User: The target is a DUF1902 domain-containing protein from Desulfurobacteriaceae.

Target sequence: MNRVELYAKDGTLIAGWDVDREVCNEFSSLTNEEIVFEVVNLLIINLKEETGMDFTPNIIISELSRVIVCGREIELEGGNPAH

Starting nanobody, numbered sequentially along the chain: QVQLVESGGGLVQAGGSLRLSCAASGITFRQYFMGWYRQAPGKERELVAGIIVAFDAIYYADSVKGRFTISRDNAKNTVYLQMNSLKPEDTAVYYCAAFDLVRPYKWYWGQGTQVTVSS

A model of the two together, with the target as the first chain:
Amino acid sequence: MNRVELYAKDGTLIAGWDVDREVCNEFSSLTNEEIVFEVVNLLIINLKEETGMDFTPNIIISELSRVIVCGREIELEGGNPAH
Amino acid sequence: QVQLVESGGGLVQAGGSLRLSCAASGITFRQYFMGWYRQAPGKERELVAGIIVAFDAIYYADSVKGRFTISRDNAKNTVYLQMNSLKPEDTAVYYCAAFDLVRPYKWYWGQGTQVTVSS
Repeated sequence: MNRVELYAKDGTLIAGWDVDREVCNEFSSLTNEEIVFEVVNLLIINLKEETGMDFTPNIIISELSRVIVCGREIELEGGNPAH
Repeated sequence: QVQLVESGGGLVQAGGSLRLSCAASGITFRQYFMGWYRQAPGKERELVAGIIVAFDAIYYADSVKGRFTISRDNAKNTVYLQMNSLKPEDTAVYYCAAFDLVRPYKWYWGQGTQVTVSS
């Protein structure tokens, strides 16, 4: 369950990685919006480092339908977390 | 077995156009970053254009914005690079690449295709 997964609007798993338990503990005190922003920023950092692509968070967030973070499922509608 | 097969390189006069193709097999196309990279002699490989296939999110290097267009055909598992208004500075070996965004991270590379722009 110590994992992050990001899903596109068509349900495709487009990115995922394992995290330490300490990172999951840090997420437990965050809102859904804060969690989505943090994991998307981590993806952007990895993409820039690995590929050279430099996206803004909103471009990525607007294309997501669902984020699963340490077992917590966050649904998105037009880039906004439900609840 | 993942394979990336590039085509469309060649010799062209400055101001001309070329269209590169990269046919991919053995991958689930929508899971990948697909990109074109280039390397000129004595220089480091650099990203030219890329796409996050599932997102329709596109990135261009500043040096090619407005001149190059990346596109894809999902039915053919093919990525294209339309190169217009070519300059001698665009002369390089162009590589197609696929990067897996799901862990473990993996790169797949084509063999490269030479593009030479004469003045």

All structures and effects discussed here are a structural model's predictions, plausible but untested by experiment.

The first step changes the binder's F to K at position 99 and L to V at position 101, both in CDR3. F99 rests on target E50 and T51, while L101 touches I14, A15 and L47 and makes a backbone hydrogen bond with G16. What happens?

Reply: Predicted affinity falls sharply, so the starting design remains the baseline. No reliable binding arrangement emerges. A charge at 99 and a shorter side chain at 101 may each disrupt hydrophobic packing.

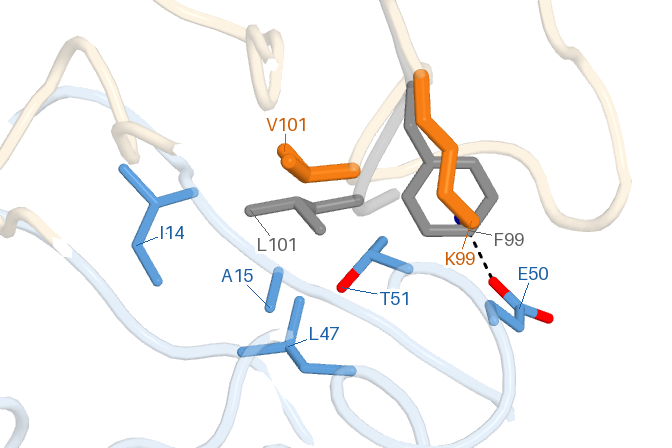
L to V at position 101 and F to K at position 99, with old side chains gray, new ones orange, and target I14, A15, L47, E50 and T51 blue. Throughout, dashed lines are the polar contacts of just the one model drawn; some don't hold up in repeat predictions, and the text doesn't count them.

User: What about I to F at position 52 and F to H at position 99? I52, in CDR2, contacts target M53 and F55, and F99 contacts E50 and T51.

Reply: This pair badly underperforms in silico, and its placement on the target is uncertain. Phenylalanine may crowd position 52, and histidine may be too polar for 99.

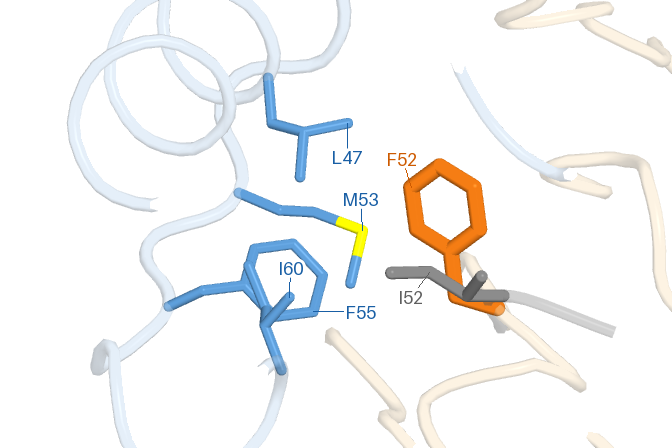
I to F at position 52, near target L47, M53, F55 and I60.

User: Next come F to W at position 33 and F to Y at position 99. F33, in CDR1, lies against target T51 and M53, and F99 against E50 and T51.

Reply: Predicted affinity is lower. W33 keeps the same partners, while Y99 adds target L47 and a hydrogen bond to N46. Binder Y105 loses its own bond to N46, so the added hydroxyl may merely trade one interaction for another.

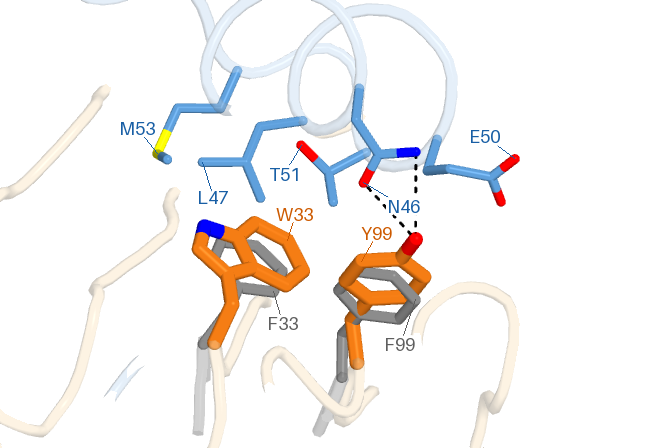
F to Y at position 99 and F to W at position 33, with target N46, E50, T51 and M53.

User: And V to W at position 102 with Y to R at position 105, in CDR3? V102 touches target L13 and A15. Y105 rests on N46 and E50 and hydrogen-bonds to N46.

Reply: The variant underperforms in silico. W102 reaches nothing new, and R105 keeps the hydrogen bond without the ring's packing. Binder L101 also loses target A15 and its bond to G16, suggesting a displaced loop.

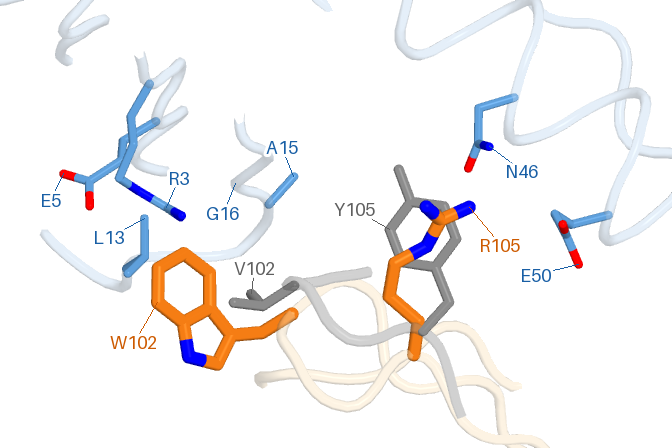
V to W at position 102 and Y to R at position 105, beside target L13, A15, N46 and E50.

User: How about F to R at position 33 and Y to W at position 59? F33 meets target T51 and M53, and Y59, in CDR2, covers M53, D54 and F55.

Reply: Predicted affinity is far lower, with no dependable complex to inspect. Either a charge or a bulkier ring could disturb the nonpolar packing around target M53.

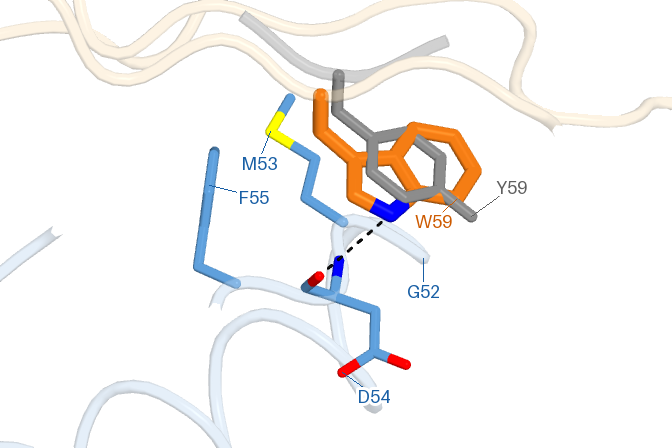
Y to W at position 59, by target G52, M53, D54 and F55.

User: Take Y to L at position 59 and V to I at position 102. Y59 spans target M53, D54 and F55, while V102 sits on L13 and A15.

Reply: There is a large fall in predicted affinity. I102 adds target I14, but L59 no longer reaches target F55, and binder I52 loses M53. Leucine probably cannot replace the broad face of tyrosine, although the mutations are not separated.

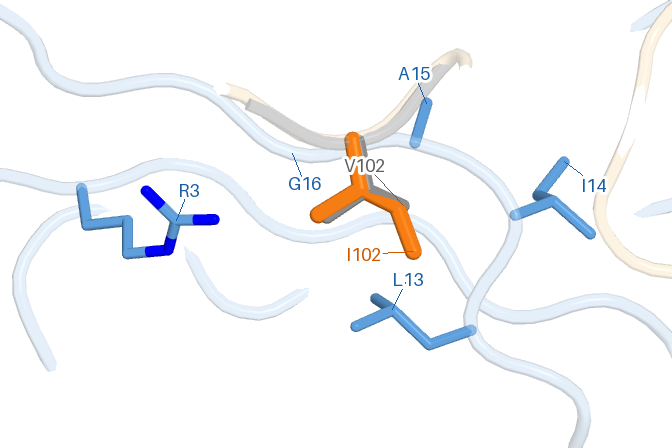
V to I at position 102, near target L13, I14 and A15.

User: What of R to L at position 30, in CDR1, and F to L at position 55, in CDR2? R30 forms a salt bridge with target D10. Binder F55 touches A8, I14, I60, E63 and L64.

Reply: Predicted affinity is essentially unchanged, and the baseline stays. L30 only grazes target D10 and T12, while L55 keeps every partner except L64. Both mutations may be harmless, or their effects may cancel.

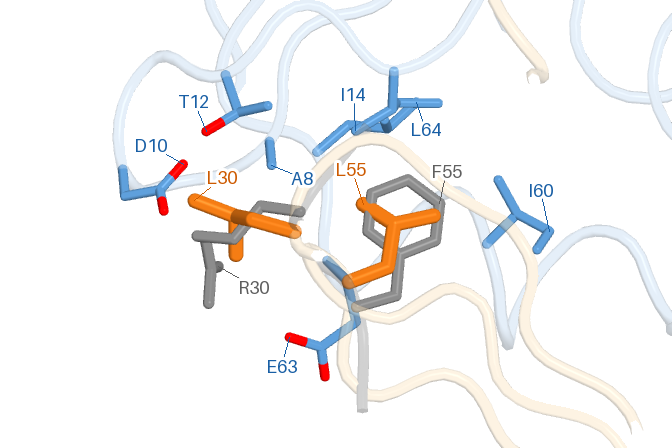
F to L at position 55 and R to L at position 30, with target A8, D10, I14, I60 and E63.

User: The next step is I to F at position 52 and A to L at position 57, in CDR2. Both old residues touch target F55, and I52 also meets M53.

Reply: It underperforms in silico by a wide margin. L57 adds target I59, while F52 trades target F55 for target L47, and the binder's own F55 loses I60. The ring at 52 may be too bulky for the loop to sit as before.

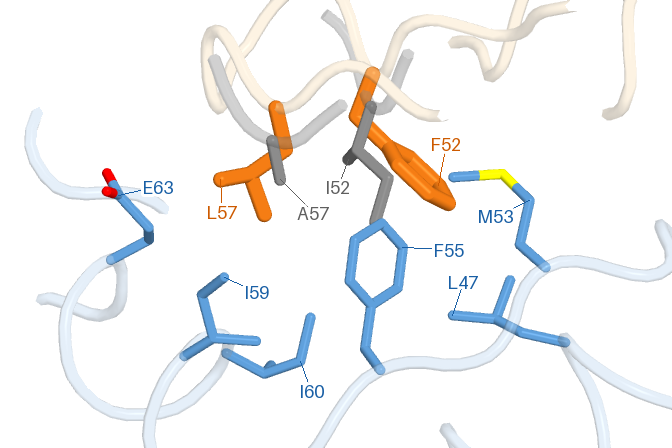
I to F at position 52 and A to L at position 57, among target L47, M53, F55 and I59.

User: And Q to L at position 31 with Y to H at position 59? Q31, in CDR1, only brushes target T12, L13 and I14. Y59 lies across M53, D54 and F55.

Reply: Predicted affinity falls steeply, and no convincing bound structure appears. Tryptophan, leucine and histidine at 59 now all accompany large losses, which suggests a preference for tyrosine, though each comes with another mutation.

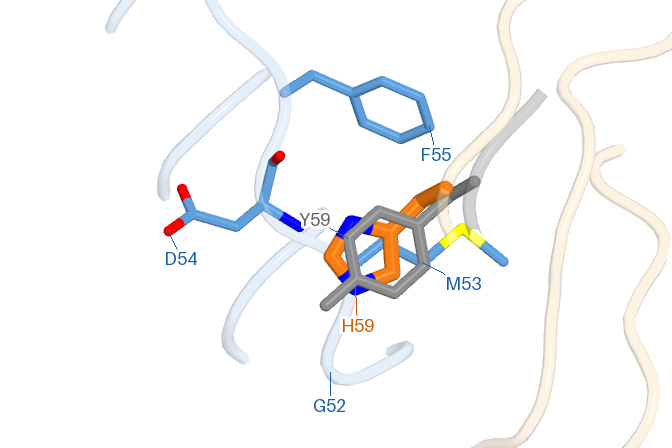
Y to H at position 59, beside target M53, D54 and F55.

User: What follows from F to K at position 55 and V to L at position 102? Binder F55 contacts target A8, I14, I60, E63 and L64, and V102 contacts L13 and A15.

Reply: Predicted affinity is much lower. The binder cannot be placed reliably, but lysine plausibly suits this largely hydrophobic patch poorly, even with target E63 nearby.

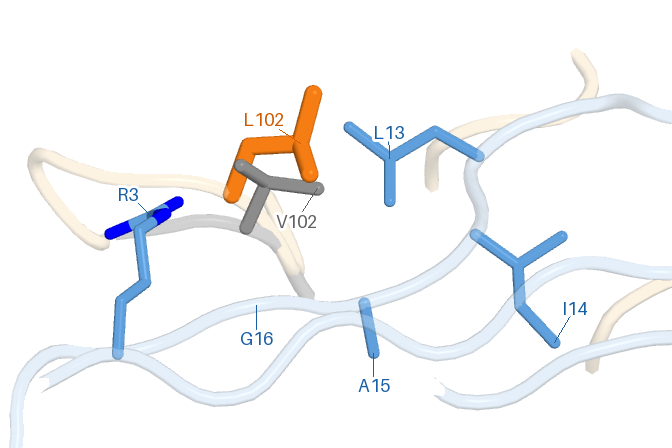
V to L at position 102, near target L13, I14 and A15.

User: Consider Q to I at position 31 and Y to A at position 105. Q31 skims target T12, L13 and I14, while Y105 leans on N46 and E50 and hydrogen-bonds to N46.

Reply: The pair strongly underperforms in silico. I31 has no stable contact, and A105 hardly reaches target E50. Binder R30 also loses its salt bridge to D10, so the cost may extend beyond the missing ring.

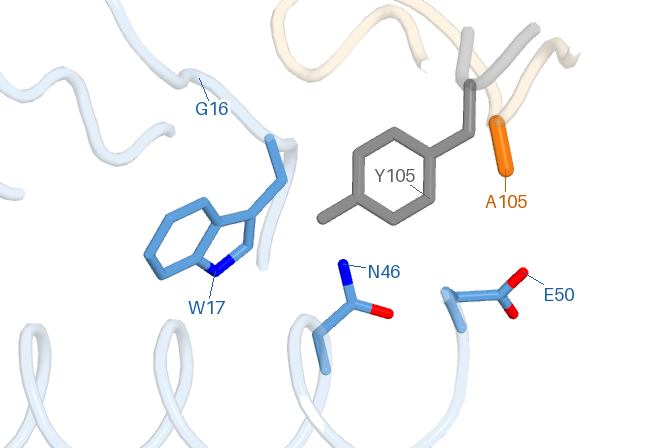
Y to A at position 105, with target G16, W17, N46 and E50.

User: Now F to L at position 55 and W to F at position 107. Binder F55 sits among target A8, I14, I60, E63 and L64, and W107, in CDR3, rests on T51.

Reply: Predicted affinity rises, and both mutations enter the baseline. L55 keeps all but target L64, F107 still touches T51, and binder Y105 loses its bond to N46. These contacts do not explain the gain, though smaller hydrophobic side chains may fit more easily.

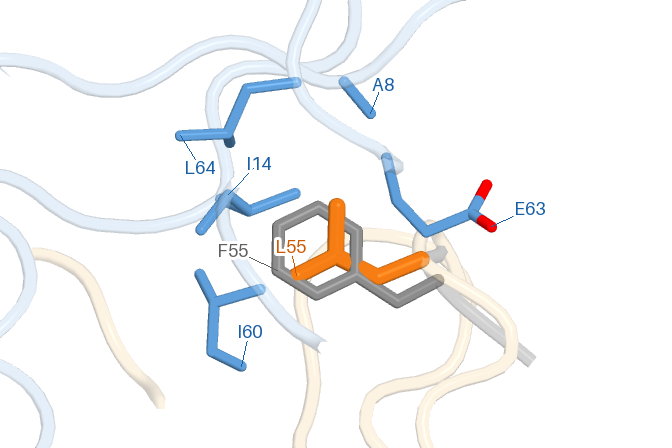
F to L at position 55, among target A8, I14, I60, E63 and L64.

User: From there, what about G to S at position 50, in CDR2, and F to Y at position 107? G50 scarcely meets target M53, and F107 contacts T51.

Reply: Predicted affinity is lower, so neither is kept. S50 settles against target M53, but Y107 leaves T51 and only grazes E50. An added hydroxyl may be awkward to accommodate at either site.

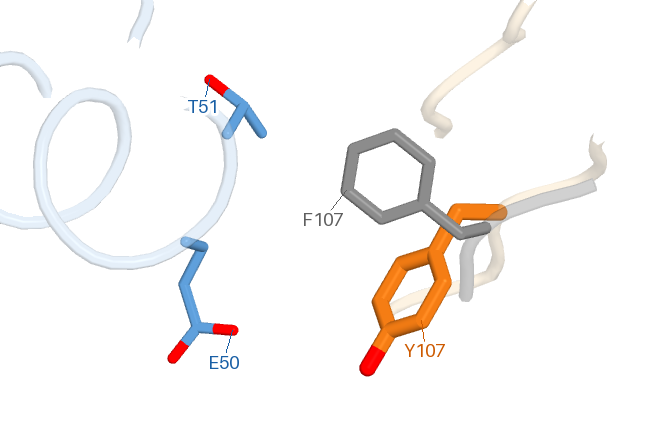
F to Y at position 107, beside target E50 and T51.

User: And A to L at position 57 with V to F at position 102? A57 touches target F55, and V102 touches L13 and A15.

Reply: This underperforms the baseline in silico. L57 extends to target I59, I60 and E63, while F102 loses A15. The ring may fit the target's strand less well than compact valine, though L57 could also contribute.

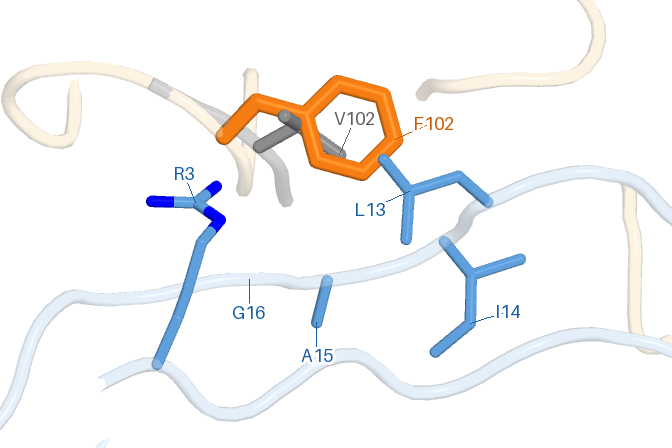
V to F at position 102, near target L13, I14 and A15.

User: Next are R to L at position 30 and L to F at position 55. R30 pairs with target D10, and L55 contacts A8, I14, I60 and E63.

Reply: Predicted affinity falls a long way. L30 loses the salt bridge and just brushes target I14, and binder F55 exchanges A8 for L64. Given the earlier neutral step, one reading is that leucine at 55 helps and losing R30 hurts.

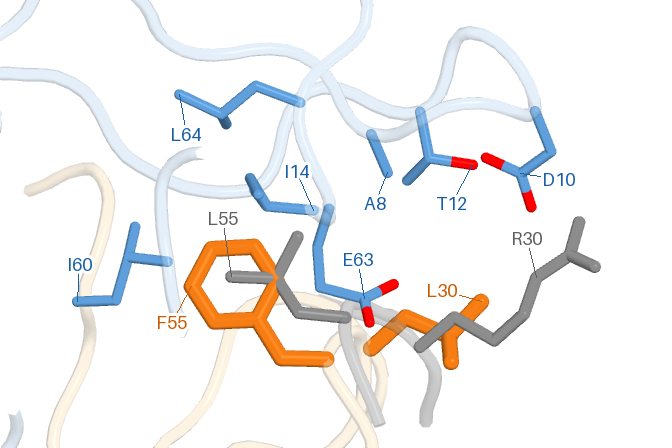
L to F at position 55 and R to L at position 30, with target A8, D10, I14 and L64.

User: What if L to F at position 55 comes with Y to G at position 105? L55 has those same partners, and Y105 now only lightly touches target G16, W17 and N46.

Reply: The design heavily underperforms in silico. Binder F55 keeps leucine's partners, and G105 makes no lasting contact. The contacts explain little, but glycine may loosen CDR3, and phenylalanine may fit less comfortably.

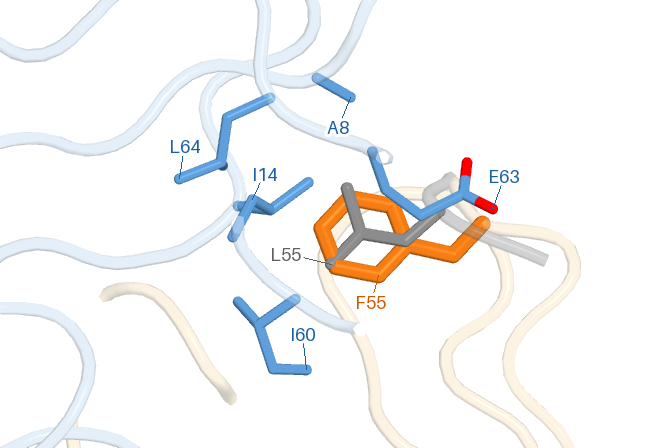
L to F at position 55, near target A8, I14, I60 and E63.

User: How about F to A at position 33 and R to G at position 103, in CDR3? Neither old residue holds a steady target contact in this baseline.

Reply: Predicted affinity is higher, and both are carried forward. A33 touches target M53, while G103 still has no stable partner. Trimming bulky side chains that contribute little may let the loops settle, but neither mutation can be credited alone.

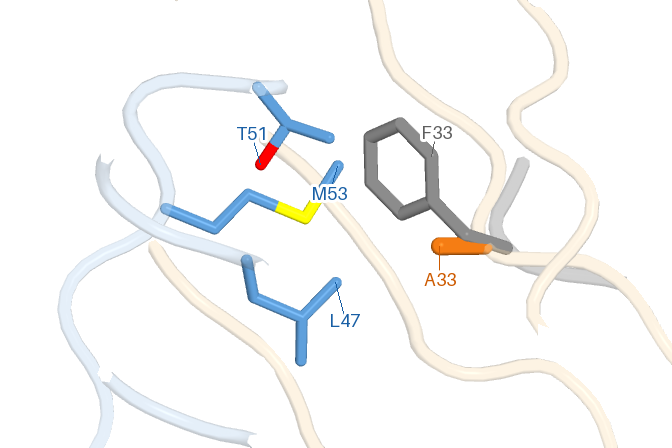
F to A at position 33, by target L47, T51 and M53.

User: And F to L at position 29, in CDR1, with A to I at position 57? F29 has no consistent target contact, and A57 touches target F55.

Reply: This outperforms the baseline in silico and replaces it. L29 remains without a steady partner, while I57 adds target I59 and binder F107 gains E50. Binder A33 loses M53, and L55 loses contact with I60 and L64. Wider hydrophobic coverage at 57 may outweigh those losses, though L29 could act indirectly.

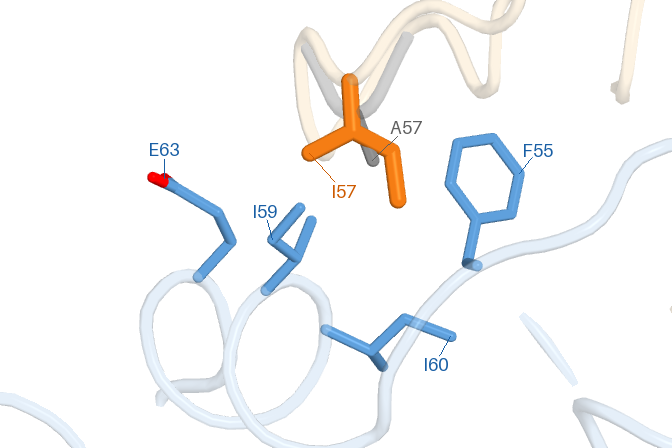
A to I at position 57, beside target F55, I59, I60 and E63.

User: Which design is best overall, and what does this target want from a binder?

Reply: The current baseline is best, with a confidently modelled interface and far higher predicted affinity than the start. Its changed residues are L29, A33, L55, I57, G103 and F107.

Final sequence: QVQLVESGGGLVQAGGSLRLSCAASGITLRQYAMGWYRQAPGKERELVAGIIVALDIIYYADSVKGRFTISRDNAKNTVYLQMNSLKPEDTAVYYCAAFDLVGPYKFYWGQGTQVTVSS

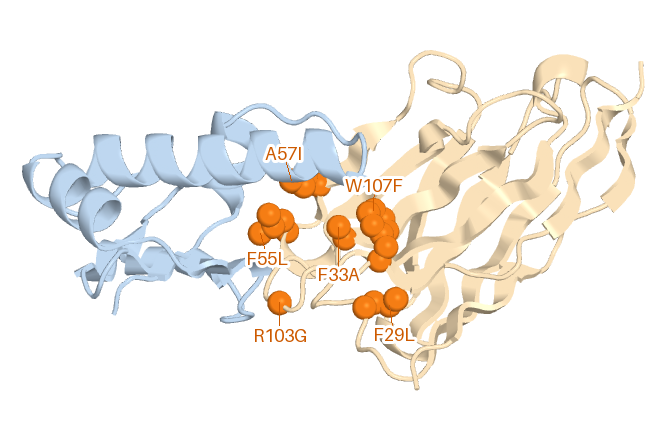
The whole final complex, with the target pale blue, the binder pale orange and side chains that differ from the start as orange spheres.

The predictions favor a largely hydrophobic interface with a few polar anchors. Binder I52, I57, Y59 and framework L47 cover the target's loop from G52 to F55, with I57 also reaching I59. Branched aliphatic side chains appear to suit 52 and 57, tyrosine suits 59, and leucine at 55 suits the patch at target A8, I14 and E63.

In CDR3, the favored residues are phenylalanines at 99 and 107 against target E50 and T51, and leucine at 101 and compact valine at 102 along target L13 to G16. The polar anchors are binder R30's salt bridge to D10 and hydrogen bonds to the target's backbone, from framework Y37 to T51 and from L101 and Y105 to G16. Positions 33 and 103 can be small.

The predictions argue against positive charge at 33, 55 or 99, aromatic bulk at 52 or 102, and replacing Y59, F99 or Y105. Because every step pairs two mutations, each of these preferences is an inference.